Mutating a minibinder against peptide deformylase

The target is peptide deformylase from the Parcubacteria group: MTLDIKKDLKFLRKKSEEVKEVNEEVKSLISDMMETMIENNGIGLAAPQVGHFKRIILIQFDEEILSLINPVIIKKGIETDVMEEGCLSVPEYYQPVRRATKLSVKGWGKEGQRIELNLKGMEARIFQHELDHLNGVIIIDHLPLKEKIKRFITASCKK

The starting binder is an 84-residue minibinder: QPLTPQEAEEAEEVEILPPLLRFFAVKYPGLREVVRRVLEDREAQLRFVRRYRKKYGRLRFRGGGMSEEEAEFLLEFLEEQAAQ

Structure prediction before any mutation:
Amino acid sequence: MTLDIKKDLKFLRKKSEEVKEVNEEVKSLISDMMETMIENNGIGLAAPQVGHFKRIILIQFDEEILSLINPVIIKKGIETDVMEEGCLSVPEYYQPVRRATKLSVKGWGKEGQRIELNLKGMEARIFQHELDHLNGVIIIDHLPLKEKIKRFITASCKK
Amino acid sequence: QPLTPQEAEEAEEVEILPPLLRFFAVKYPGLREVVRRVLEDREAQLRFVRRYRKKYGRLRFRGGGMSEEEAEFLLEFLEEQAAQ
């Protein structure tokens, strides 16, 4: 069944817990997340965005939607780029976010299999975006306080 | 050094398009072949970005995906490409 997307920032600040076992509850949640992502035309989704504080993400990867349980970055490339990012849970808000352009990552698949991948470009960006949600980090957290204040002043003046 | 500022922005926006296109091949399996063709056709990708800019402004990365209206816009574009 499709799940509601959480938009309460205070709720989204909670850190998600590691999945200890890939049981039927976890598989059912991944199935519901998959359906939710497809219905909402998503290219990434994290479990806390649908009200479950488990370390599970979905990402558009190559020609499929890949599920990753307990995802971690093994190696982060030195090269970065900056791109404006939005989020389903923070509608109509965009900001510049610096991300690594290459990653090596690992996690578990929904069948309990080990997954290890090398990600580049937008796939690396999508992964990092979704991993932030598991740590209670949303896109506004990537701005220094001074820049957050500057954006507030600019928005109030309607430049 | 041939790119104007707008051309540089369009090139960046084209880089956002592949995961959106690949998602559509998942959601709409009948579009899989046209998606693969467009992924190999930079001119088609630029045409999409330019049409998108006229209606919505710059194509931007939405970690959660597209609005329903934006998805309909991309679907219509892909259906046009499939008819060619």

All structures and changes in binding described here are computed predictions, not measurements.

F23R replaces the binder's Phe23, a first-helix residue resting against the target's Ile38, Asn41, Gln60 and Ile65. Does predicted binding drop?

Result: Yes, sharply. Arg23 hydrogen-bonds to the target's Gly42 backbone but loses Ile65, and the binder's Lys27 loses its bond to the target's Ile38 backbone. A charge probably suits this partly greasy patch poorly.

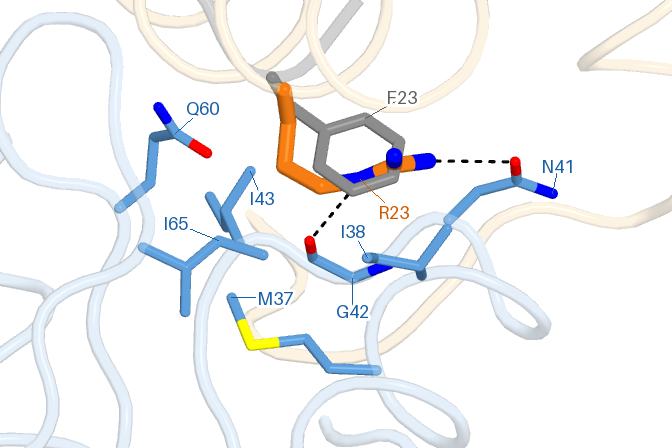
F23R beside target Ile38, Gly42 and Ile65, with the old side chain gray, the new one orange and target residues blue. Throughout, dashed lines are the polar contacts of just the one model drawn; some don't hold up in repeat predictions, and the text doesn't count them.

In the binder, Arg22 touches target Gln60 and Asp62, Lys27 hydrogen-bonds to target Asn41 and the Ile38 backbone, and Ser67 grazes that asparagine. What is your verdict on R22S+K27E+S67H?

Result: Very unfavourable; predicted binding plunges, and no reliable pose emerges. Glutamate cannot donate lysine's hydrogen bonds, though any of the mutations could contribute.

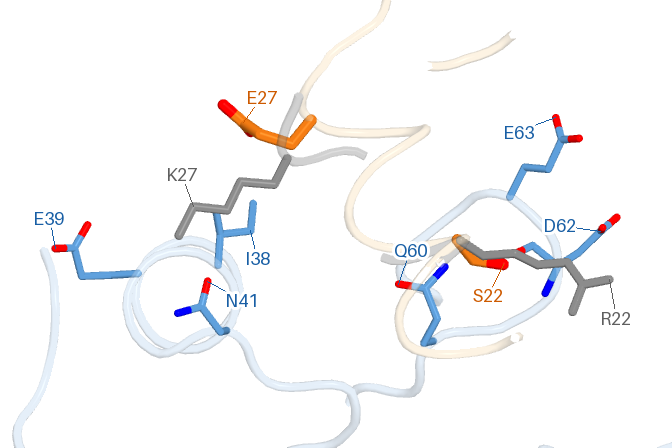
K27E and R22S near target Ile38, Asn41, Gln60 and Asp62.

R60W+G64T alters the binder's loop, where Arg60 forms a salt bridge with target Glu84 and leans on Tyr94, while Gly64 skims target Gly42 and Leu88. Does this variant hold on as well as its parent?

Result: No, it is predicted to hold on far less well, and its placement is uncertain. Losing the salt bridge or crowding the loop could be responsible.

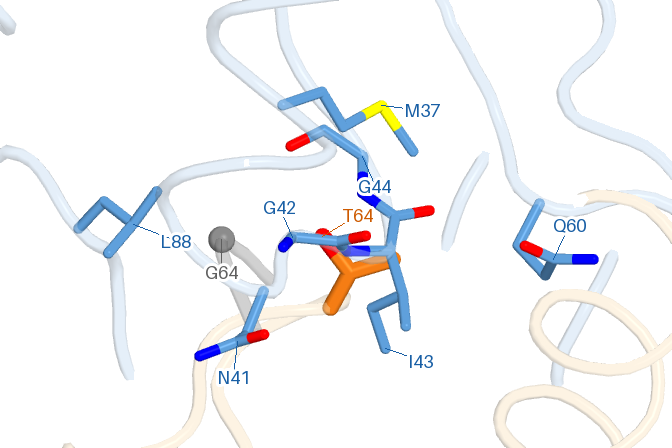
G64T near target Asn41, Gly42, Ile43 and Leu88.

The binder's Gly65 sits lightly against target Asn41, Gly42 and Leu88. Is a colleague right to expect poorer binding from G65N?

Result: Yes, predicted binding is weaker. Asn65 settles against target Leu88, and the binder's Gly64 gains backbone hydrogen bonds to target Gly42 and Ile43, so the contacts do not explain the decline.

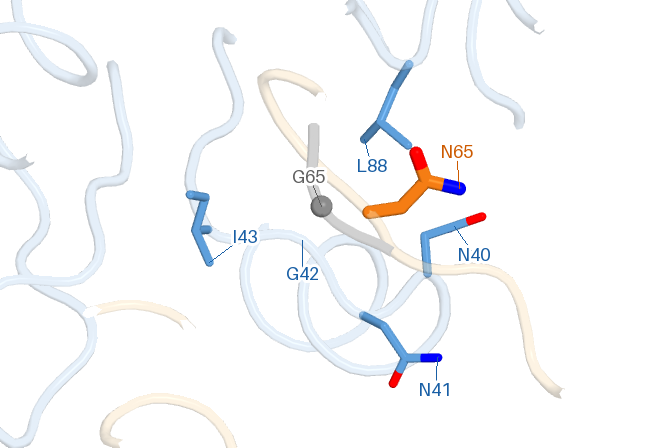
G65N beside target Asn41, Gly42 and Leu88.

K27A+G63V+E68H changes the binder's hydrogen-bonding Lys27, its Gly63 near target Gly44 and His129, and its Glu68, which brushes target Asn41. True or false: this impairs recognition?

Result: True; predicted recognition suffers badly, with no dependable pose. Alanine cannot make lysine's side-chain bonds, and branched valine may crowd the loop, but the effects cannot be separated.

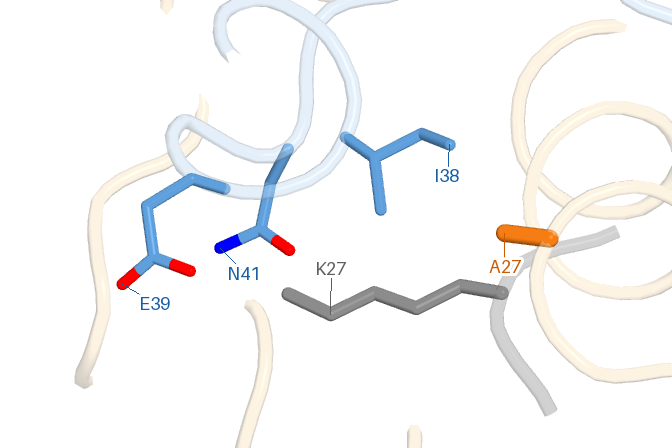
K27A near target Ile38, Glu39 and Asn41.

E68R alone reverses the charge of the binder's Glu68, in the fourth helix and just within reach of target Asn41. Does predicted binding fall?

Result: No, it climbs, and this variant becomes the parent. Arg68 lightly touches target Glu39 and Asn41, and the binder's Arg62 now meets target Cys87. No new salt bridge appears, but a positive charge plausibly sits better near the glutamate.

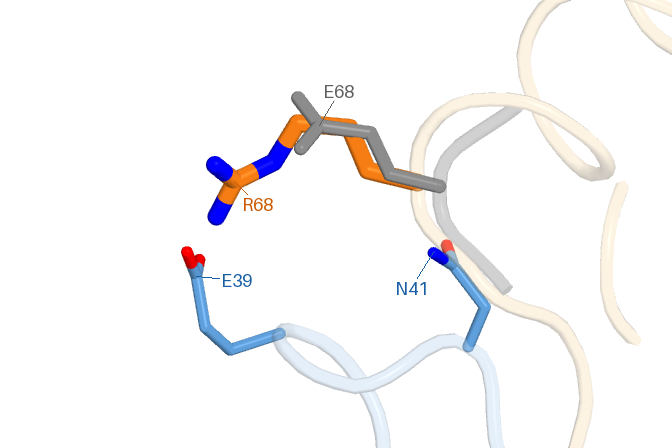
E68R beside target Glu39 and Asn41.

The binder's Leu20 lies against target Ile43, and its Lys27 engages target Ile38 and Asn41. How would you rate L20N+K27R?

Result: Strongly unfavourable for predicted binding. Asn20 hardly reaches target Ile43, while Arg27 keeps the bond to target Asn41 but loses the one to the Ile38 backbone. Either loss could matter.

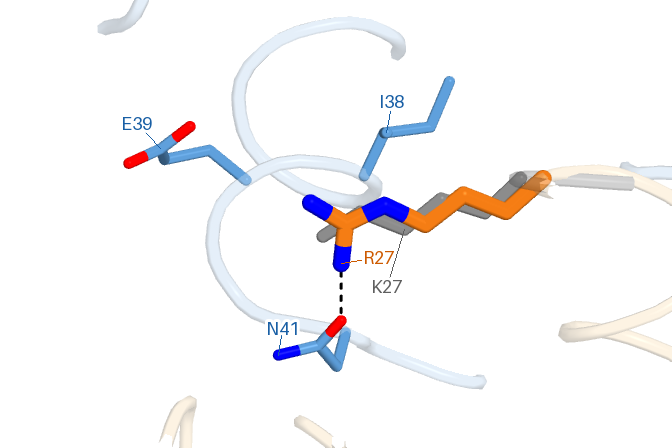
K27R beside target Ile38, Glu39 and Asn41.

K27Q changes only the binder's Lys27, with its hydrogen bonds to target Ile38 and Asn41. Is the grip as good as the parent's?

Result: No, the predicted grip is much weaker, and the pose is unresolved. Glutamine can donate hydrogen bonds too, so lysine's particular combination of reach, charge and shape seems to matter.

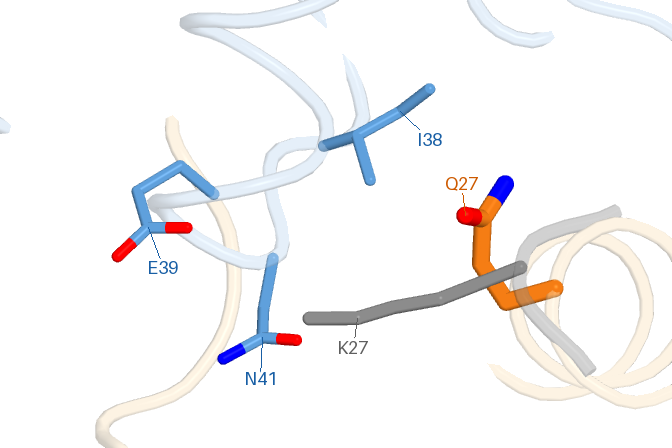
K27Q near target Ile38, Glu39 and Asn41.

R22I+R58E+F61Y replaces the binder's Arg22, against target Asp62; Arg58, just touching target Glu84; and Phe61, nestled among target Ile43, Met122, Ile126 and His129. Would you agree with a colleague who expects weaker binding?

Result: The prediction backs your colleague, by a wide margin, and offers no trustworthy pose. Tyrosine's hydroxyl may not fit the pocket, or the charge changes may be unwelcome beside acidic target residues.

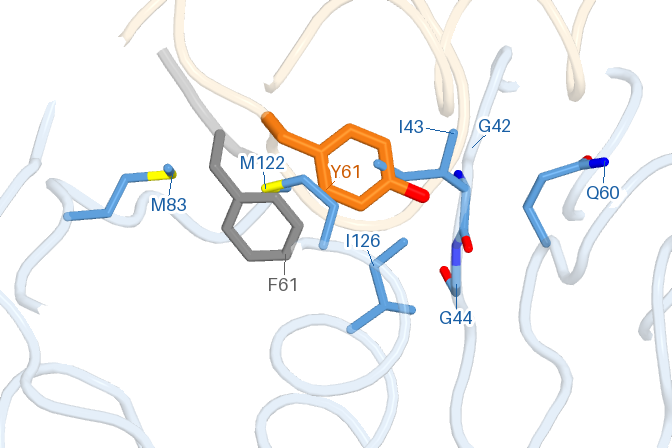
F61Y near target Ile43, Met122 and Ile126.

L20H+F23L changes the binder's Leu20, on target Ile43, and Phe23, on target Ile38, Asn41, Gln60 and Ile65. The claim is that recognition suffers. True?

Result: Not true; predicted recognition improves, making this the new parent. His20 keeps the contact with target Ile43, Leu23 meets target Asn41, Gly42 and Ile65, and the binder's Pro19 gains target Gln60. The smaller leucine may let the helix settle better, though neither mutation is tested alone.

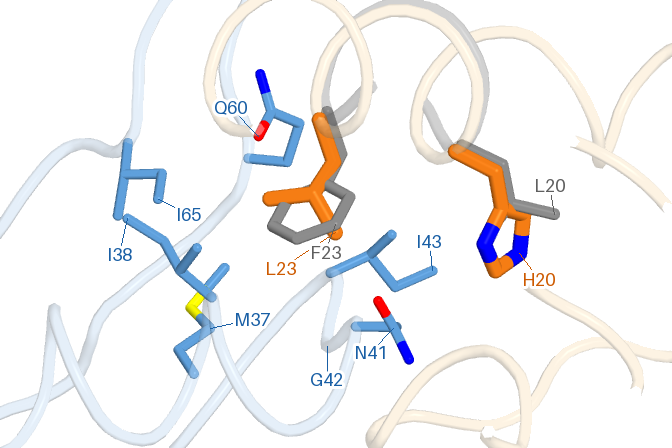
F23L and L20H beside target Asn41, Gly42, Ile43 and Ile65.

The binder's Arg60 pairs with target Glu84, and the backbone of its Met66 bonds to target Asn41. Does R60M+M66A lower predicted binding?

Result: Yes, steeply. Ala66 keeps the backbone bond and Met60 still touches target Tyr94, but the salt bridge goes, and the binder's Phe61 loses target Ile43, Met83 and Glu84. The bridge may help position the loop.

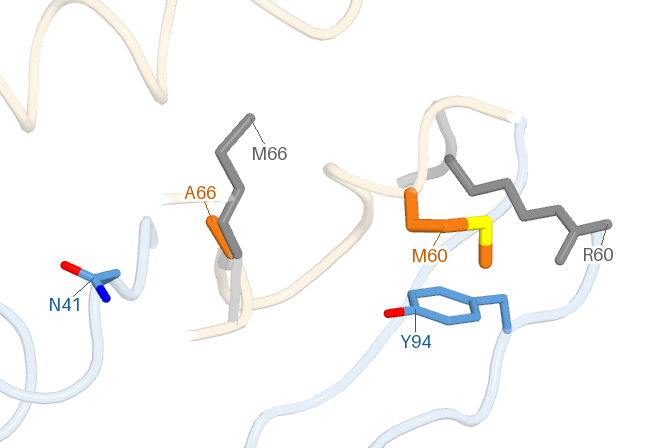
R60M and M66A beside target Tyr94 and Asn41.

The binder's Pro19 fits against target Ile43, Gln60, Met122 and Ile126, while its Lys27 still bonds to target Ile38 and Asn41. What verdict does P19M+K27T deserve?

Result: Very unfavourable; predicted binding collapses without a settled pose. Threonine is probably too short to stand in for lysine, and methionine's role is unclear.

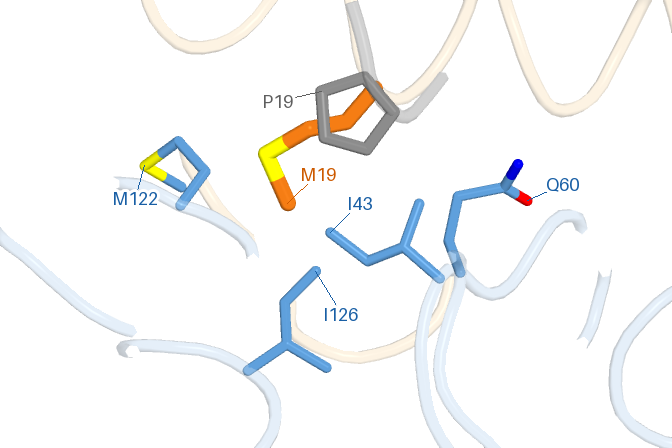
P19M near target Ile43, Gln60, Met122 and Ile126.

R60K+G63D changes the binder's Arg60, partner of target Glu84, and Gly63, whose backbone now bonds to target Gly44 and Gly86. Does the variant hold on as firmly?

Result: No, its predicted hold is far poorer and its position doubtful. Lysine preserves the charge but not arginine's shape, and aspartate may be repelled by the nearby target Glu130.

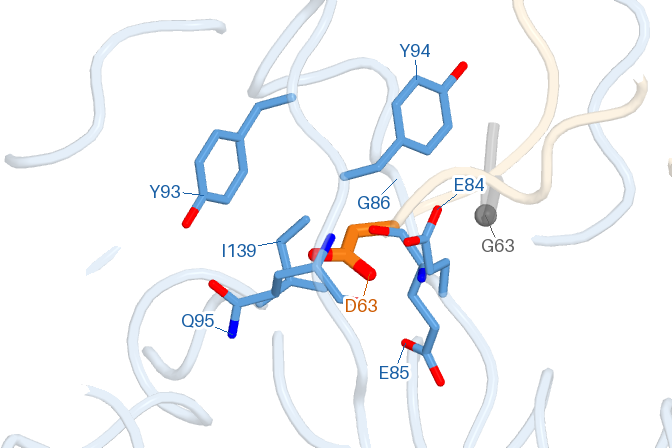
G63D with target Glu84, Glu85, Gly86 and Tyr94.

I16V+V26A+R60Y shortens the binder's Ile16, on target Met83 and Met122, and Val26, which grazes target Ile65. It also replaces the salt-bridging binder Arg60. A colleague expects poorer binding; do you?

Result: Your colleague is right, with a large predicted loss and no credible pose. Reduced hydrophobic contact and the missing bridge are both plausible causes.

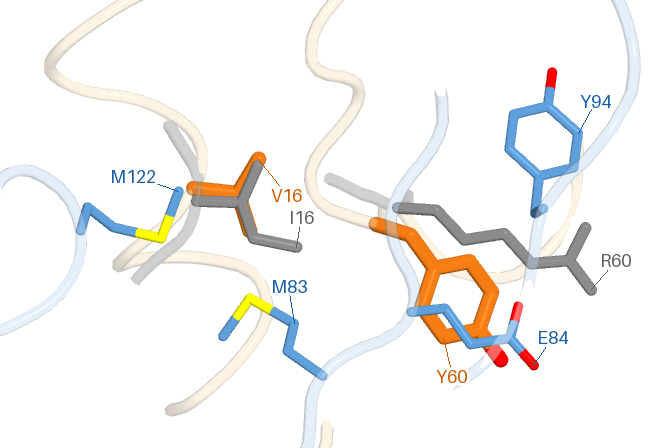
R60Y and I16V near target Met83, Glu84, Tyr94 and Met122.

P19F+L23M+G63A changes the binder's Pro19, against target Ile43 and Met122; Leu23, against target Asn41 and Ile65; and Gly63, bonded to target Gly44 and Gly86. True or false: recognition is impaired?

Result: False; predicted recognition stays about level, so the parent is kept. Phe19 reaches target Glu123, Met23 reaches target Met37 and Ile38, and Ala63 touches target His129. The binder's Phe61 and Met66 each lose a backbone bond, so gains and losses may cancel.

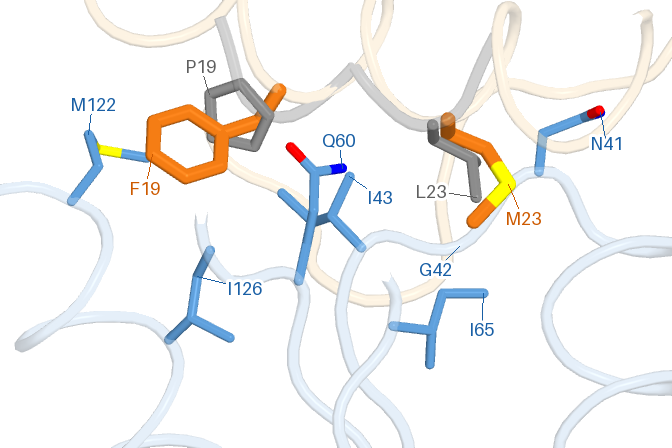
P19F and L23M beside target Asn41, Ile43, Ile65 and Met122.

R22Y+G63A+E79R changes the binder's Arg22, on target Gln60 and Asp62; its backbone-bonded Gly63; and Glu79, which has no lasting target contact. Does predicted binding drop?

Result: No, it rises, and these mutations are kept. Tyr22 adds contact with target Glu63, Ala63 bonds to the target's Ile43 and Gly44 backbone and touches His129, and Arg79 stays clear. The ring and methyl group may improve the fit despite some lost loop contacts, but the credit cannot be divided.

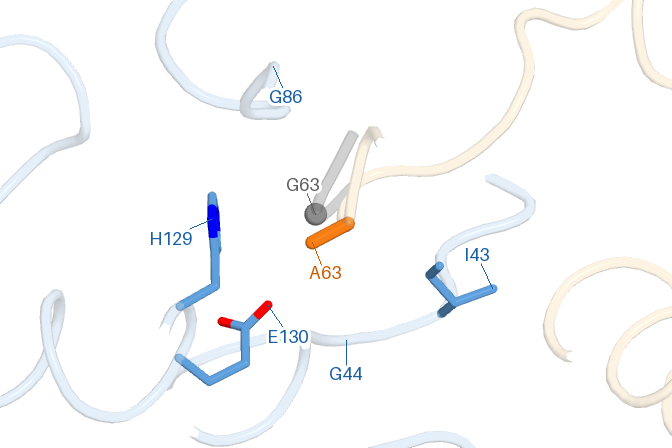
G63A beside target Ile43, Gly44, Gly86 and His129.

The best design, L20H+R22Y+F23L+G63A+E68R+E79R, has a confidently modelled interface and is predicted to bind far better than the start: QPLTPQEAEEAEEVEILPPHLYLFAVKYPGLREVVRRVLEDREAQLRFVRRYRKKYGRLRFRAGGMSREEAEFLLEFLREQAAQ

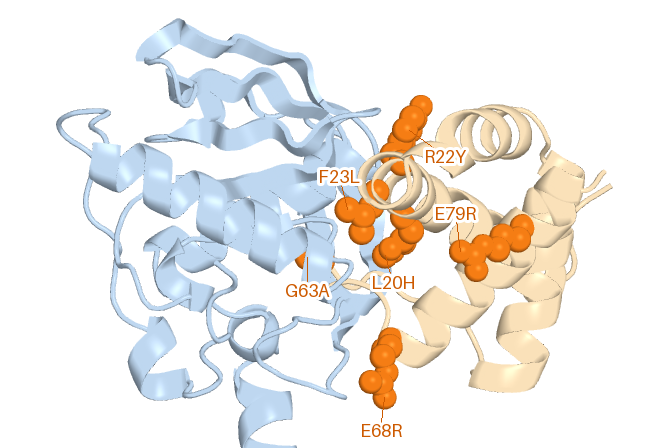
The final complex, with the target pale blue, the binder pale orange and changed side chains as orange spheres.

The predictions favour a binder that meets this target with a helix and a loop. On the helix, keep Lys27 for the target's Ile38 and Asn41, since even glutamine alone fares badly. Hydrophobic Ile16 and Pro19 cover target Met122, while His20 and Tyr22 lay rings against target Ile43 and Asp62 respectively. Binder position 23 appears to want a nonpolar side chain such as leucine, rather than arginine.

In the binder's loop, the predictions favour Arg60 facing target Glu84 and Phe61 in the pocket by target Met122 and Ile126, although both were only replaced alongside other mutations. Keep binder positions 63 to 65 small, with alanine or glycine at 63 and glycine at the others, and be wary of branching, bulk or negative charge there. Beyond the loop, arginine is favoured over glutamate at binder position 68, near the target's Glu39.